Scientist: What kind of surface does the binder cover on this bacterial glutamyl-tRNA amidotransferase?

Colleague: A mostly helical one, where acidic and basic side chains mingle with aromatic and aliphatic ones. The structures are models, and every statement about binding comes from a computed assessment of the interface, not a measurement.

Scientist: Here is the target: MKSEIQAALKEALKSRDKIKLETLRGLLTAMQYEEIEKKVDQLPKEACLAIIQREIKKRNEEIDFANQAKRSDLIDKLKAEIAALDAFLPPQLASEQLTELLNGYKAKNPGMNMGVAMKTLKDSYPGQYDAKLASELAKKIFA

And the starting binder, 74 residues long: GDEEERPLRELIATFRRYKRLLSPRLRDLAETAAKLSGAERLRRFARYLERRIEEDRKQNRRARRIFRRYFRRQ

What happens if we give the binder Thr32Asp + Lys58Arg?

Colleague: The pair is expected to enhance affinity and becomes the working design. The starting binder has no reliable pose, but now its Asp32, in helix 2, lies against target Ala69 and forms a salt bridge with target Arg71. Binder Arg58, in helix 3, finds no lasting partner. The new charge pair may help, though neither change is tested alone.

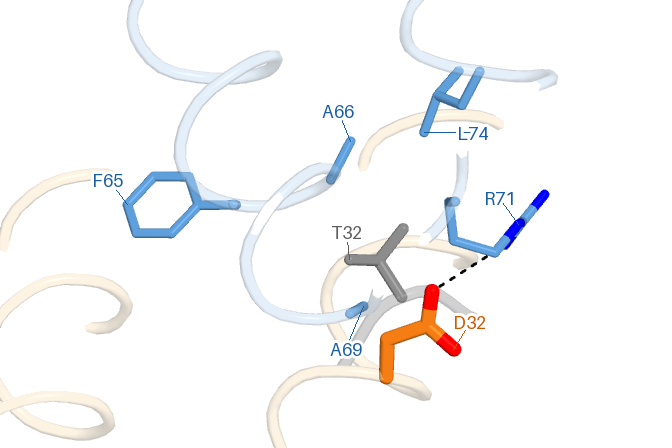
Thr32Asp near target Ala69 and Arg71, with the old side chain gray, the new one orange and target residues blue. The close-ups each come from a single predicted structure, whose polar contacts are dashed; a bond that most other predictions lack is treated as absent in the text.

Scientist: What about Asp32Glu + Phe45Trp?

Colleague: The calculation disfavors it, so we drop it. Binder Asp32 pairs with target Arg71 and binder Phe45, in helix 3, rests on target Phe65. With both enlarged, the pose becomes uncertain, and either could be responsible.

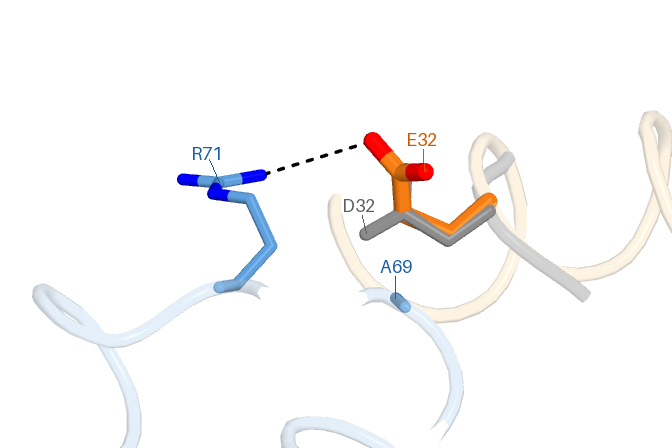
Asp32Glu beside target Ala69 and Arg71.

Scientist: And Phe45Met + Arg62Ile?

Colleague: That is favored, and we keep both. Binder Met45 still touches target Phe65. In helix 3, Ile62 replaces an unengaged arginine and settles against target Tyr33 and Ile36, plausible partners for a hydrophobic side chain. Binder Arg44 also reaches target Phe65, binder Tyr48 hydrogen-bonds to the backbone of target Lys58, and binder Arg52 pairs with target Glu62.

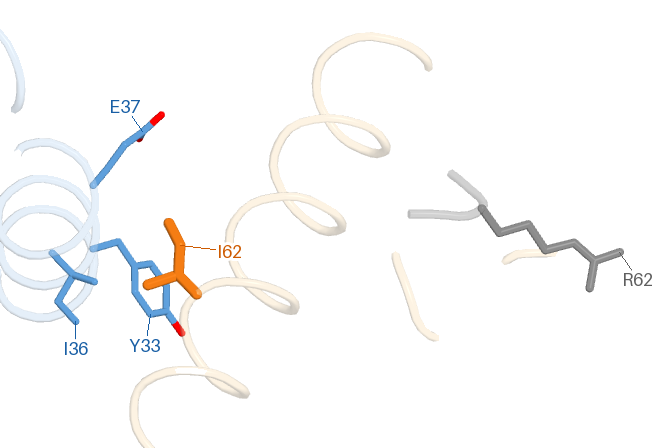
Arg62Ile with target Tyr33, Ile36 and Glu37.

Scientist: How does Arg25His + Tyr48Gln fare?

Colleague: It is expected to reduce affinity sharply, and we discard it. Binder Arg25, in helix 2, forms salt bridges with target Glu62 and Glu81, while binder Tyr48, in helix 3, covers target Glu61, Glu62 and Phe65. The variant has no dependable pose, perhaps because histidine is shorter and mostly neutral and glutamine lacks a ring.

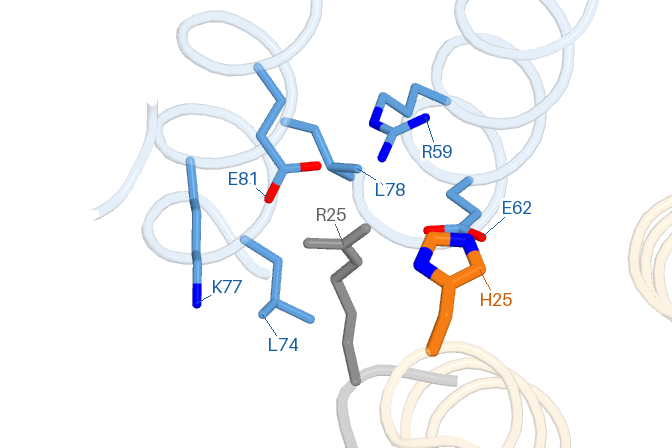
Arg25His among target Arg59, Glu62, Lys77 and Glu81.

Scientist: Suppose we make Leu29His + Met45Val + Tyr48Phe + Ile66Phe.

Colleague: The calculation favors the set, making it the working design. In helix 2, His29 keeps leucine's contact with target Glu62 and Phe65, gives up target Ala66 and Leu74, and hydrogen-bonds to Glu62. Binder Phe48 loses tyrosine's hydrogen bonds but retains the packing. Binder Val45 stays on target Phe65, and binder Phe66 on target Ile36. The salt bridge from binder Arg52 disappears. No single change can take the credit.

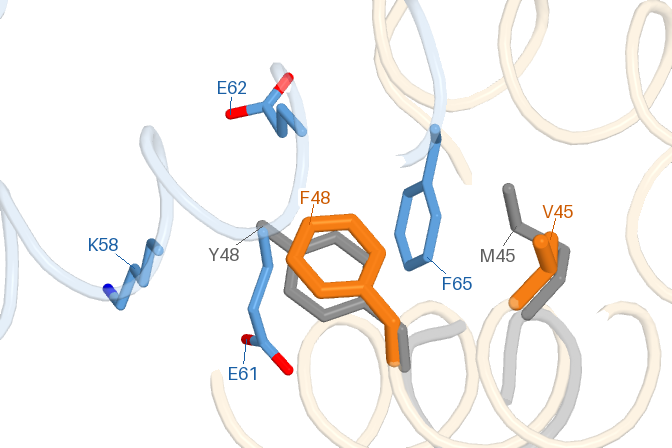
Tyr48Phe and Met45Val with target Lys58, Glu61, Glu62 and Phe65.

Scientist: What does His29Arg + Leu36His + Arg44Asn do?

Colleague: Predicted affinity falls steeply, so we leave it. The changes replace the histidine bonded to target Glu62, a loop leucine touching target Gln68, and a helix 3 arginine paired with target Asp64. No credible pose remains to show which matters most.

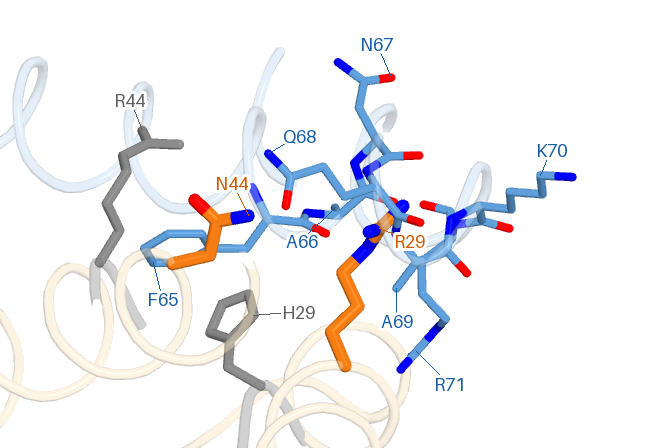
His29Arg and Arg44Asn near target Phe65, Gln68 and Ala69.

Scientist: And Arg41Lys + Arg51Asp + Gln59Glu?

Colleague: Affinity is expected to stay about the same, and the working design stands. In helix 3, Lys41 still touches target Gln68 and Glu59 still touches target Tyr33. Binder Asp51 loses arginine's salt bridge with target Glu61, suggesting that this pairing is dispensable or offset elsewhere.

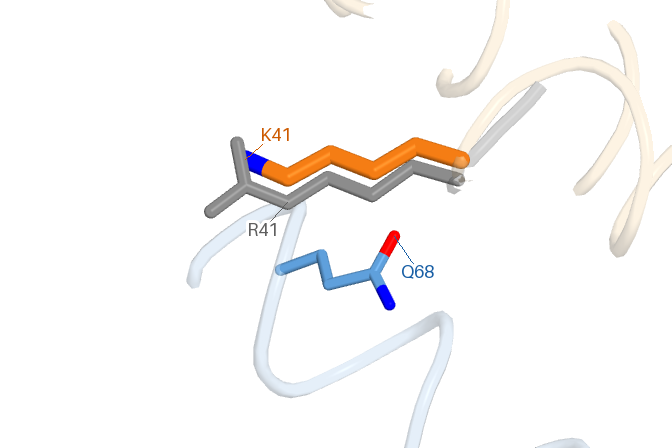
Arg41Lys beside target Gln68.

Scientist: What of Arg25Gly + Glu55Trp + Arg58Tyr + Arg65Asn?

Colleague: It is strongly disfavored and set aside. The binder gives up the side chains that pair position 25 with target Glu62 and Glu81, position 55 with target Lys58, and position 58 with target Glu34. Binder Arg65 only grazes the target. Removing so much complementary charge may be why the model cannot place the variant reliably.

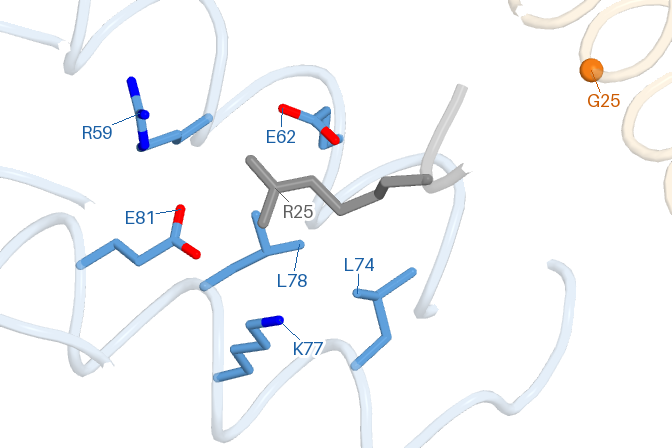
Arg25Gly with target Glu62, Leu74 and Glu81.

Scientist: How about Asp56Ala alone?

Colleague: This change is expected to enhance affinity, and it carries forward. Neither side chain at this helix 3 position holds on to the target, so contacts don't explain the gain. Alanine suits helices better than aspartate and might steady the binder.

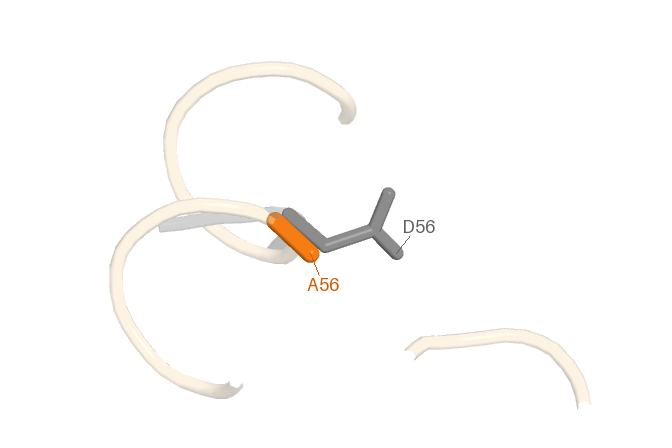
Asp56Ala, with no target residue close enough to draw.

Scientist: And Glu10Arg + Asp28Glu + Arg41Phe?

Colleague: The calculation favors these, and they join the working design. In helix 2, Glu28 forms a salt bridge with target Arg71 that the shorter aspartate does not. Binder Phe41 keeps arginine's contact with target Gln68 and adds target Phe65, a natural partner for a ring. Either could contribute. Position 10, in helix 1, stays off the interface.

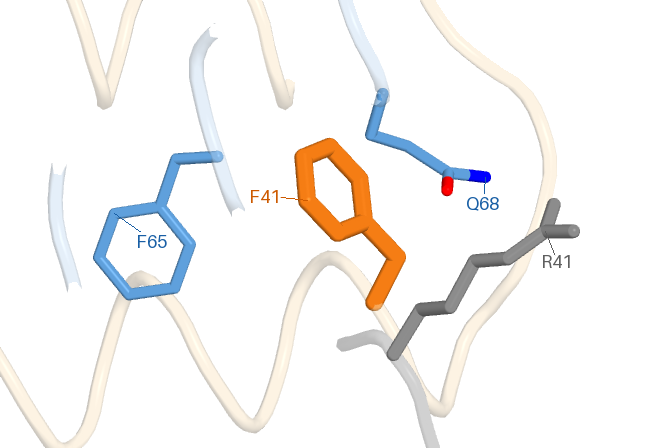
Arg41Phe against target Phe65 and Gln68.

Scientist: What comes of Lys35Arg + Leu42Met?

Colleague: The calculation is essentially indifferent, so we keep neither. These conservative changes, in helices 2 and 3, make no steady target contact before or after.

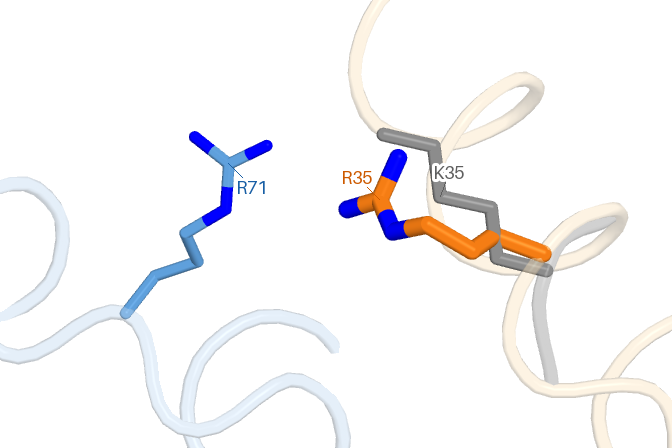
Lys35Arg near target Arg71.

Scientist: And Arg25Ile by itself?

Colleague: It is expected to reduce affinity greatly, and arginine stays. Binder Arg25 touches target Leu74 and bridges target Glu62 and Glu81, despite the nearby positive charges of target Arg59 and Lys77. With isoleucine, the pose is no longer trustworthy. As histidine and glycine also appear in strongly disfavored designs, a long, positive side chain seems necessary here.

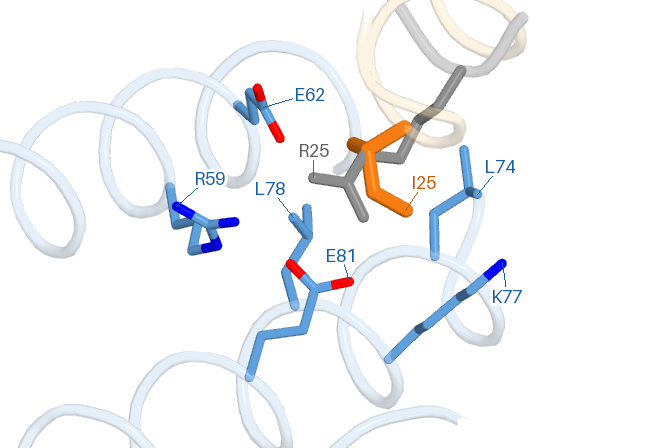
Arg25Ile among target Glu62, Leu74 and Glu81.

Scientist: What about His29Phe + Arg61Gly?

Colleague: The calculation disfavors it heavily, and we reject it. Binder Phe29 touches target Phe65 but loses histidine's packing and hydrogen bond with target Glu62. Binder Ile62 also slips off target Tyr33. Binder position 61 has no steady contact either way, but glycine could weaken helix 3, so the cause is ambiguous.

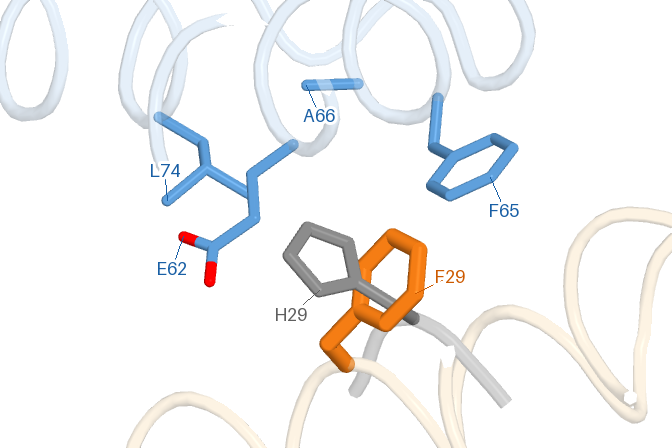
His29Phe with target Glu62, Phe65, Ala66 and Leu74.

Scientist: How does Leu26Ala + Arg44Gln + Phe48Asn + Arg58Lys do?

Colleague: A large drop in affinity is predicted, so it goes no further. Binder Phe48 spans target Lys58, Glu61, Glu62 and Phe65, which a small polar asparagine probably cannot cover. But the changes also replace the arginines paired with target Asp64 and Glu34, and a leucine brushing target Glu62. Without a reliable pose, the blame cannot be divided.

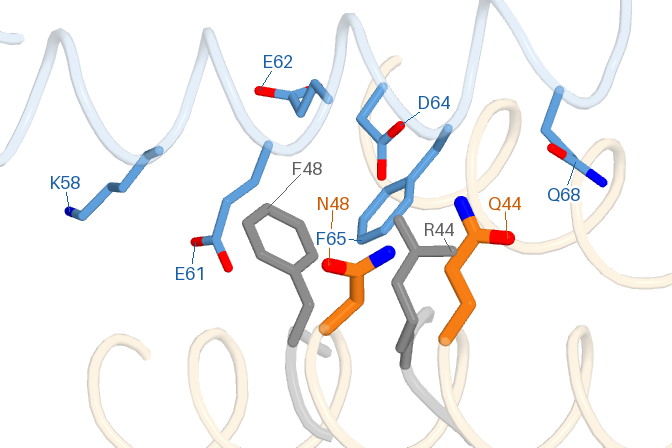
Phe48Asn and Arg44Gln with target Glu61, Glu62, Asp64 and Phe65.

Scientist: And Arg65Glu?

Colleague: Expected affinity hardly moves, and we keep arginine. Neither residue at this helix 3 position engages the target steadily, which may be why reversing the charge matters so little.

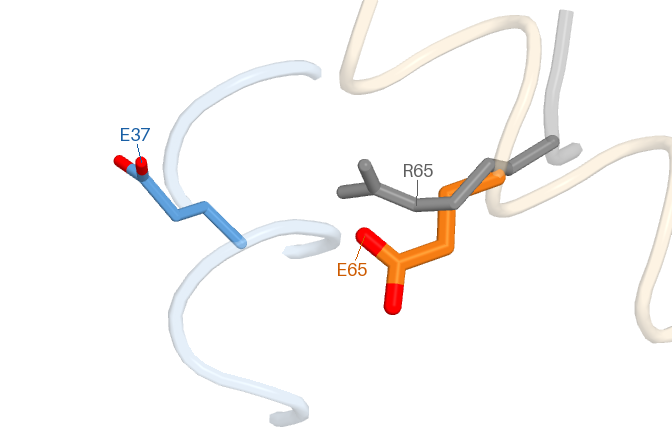
Arg65Glu near target Glu37.

Scientist: What happens with Leu36Phe + Phe48Trp + Arg58Lys?

Colleague: It is strongly disfavored, and the working design stays. Binder Phe36 adds target Gln68 to leucine's contact with target Ala69. Binder Trp48 hydrogen-bonds to target Glu61 but leaves target Lys58, and the binder's own Lys58 pairs with target Glu37 instead of Glu34. The contacts don't clearly explain so large a loss, though the bigger rings may fit poorly.

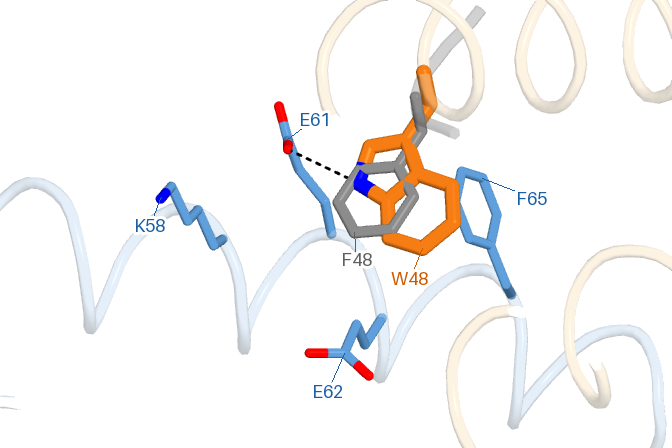
Phe48Trp with target Lys58, Glu61, Glu62 and Phe65.

Scientist: And Lys35Arg on its own?

Colleague: It is neither favored nor disfavored, and we leave it out. Again, neither side chain finds a lasting target partner.

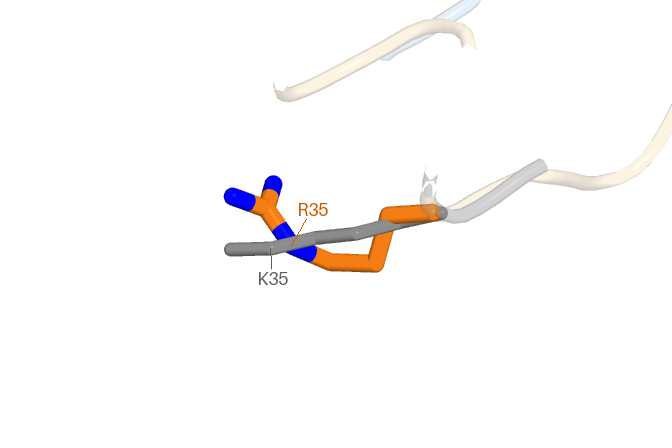
Lys35Arg, with no target residue within drawing range.

Scientist: Which design is best overall?

Colleague: The working design that includes Glu10Arg + Asp28Glu + Arg41Phe. It has a confident modelled interface and is expected to bind far better than the start: GDEEERPLRRLIATFRRYKRLLSPRLREHAEDAAKLSGAEFLRRVARFLERRIEEARRQNRIARRFFRRYFRRQ

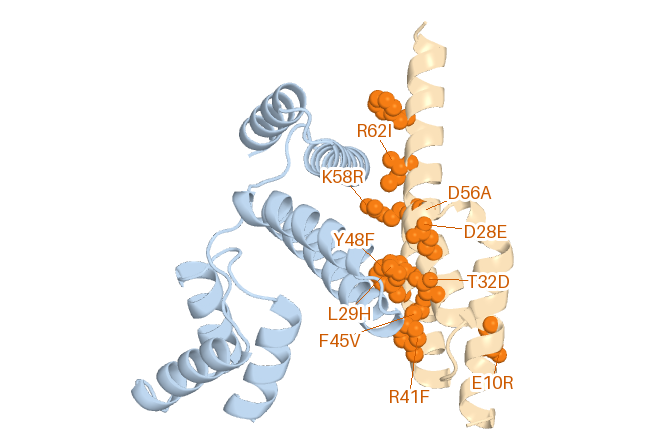
The final complex, with the target pale blue, the binder pale orange and side chains that differ from the start as orange spheres.

Scientist: So what does this target want from a binder?

Colleague: The predictions favor nonpolar packing framed by complementary charges, supplied by helices 2 and 3. The clearest requirement is binder Arg25, reaching target Glu62 and Glu81. The other interface preferences rest on combined changes. Binder Phe41, Val45 and Phe48 gather around target Phe65, with binder His29 alongside, bonded to target Glu62. Binder Ile62 meets target Tyr33 and Ile36, and binder Phe66 joins it on Ile36. Binder Glu28 and Asp32 pair with target Arg71, while binder Arg44, Glu55 and Arg58 pair with target Asp64, Lys58 and Glu34, respectively.

The calculation argues against shorter, uncharged residues at binder position 25. More tentatively, it disfavors small polar residues at 48, tryptophan at 45 or 48, and arginine or phenylalanine at 29. Away from the contacts, it favors alanine over aspartate at 56 and is indifferent to the changes tried alone at 35 and 65.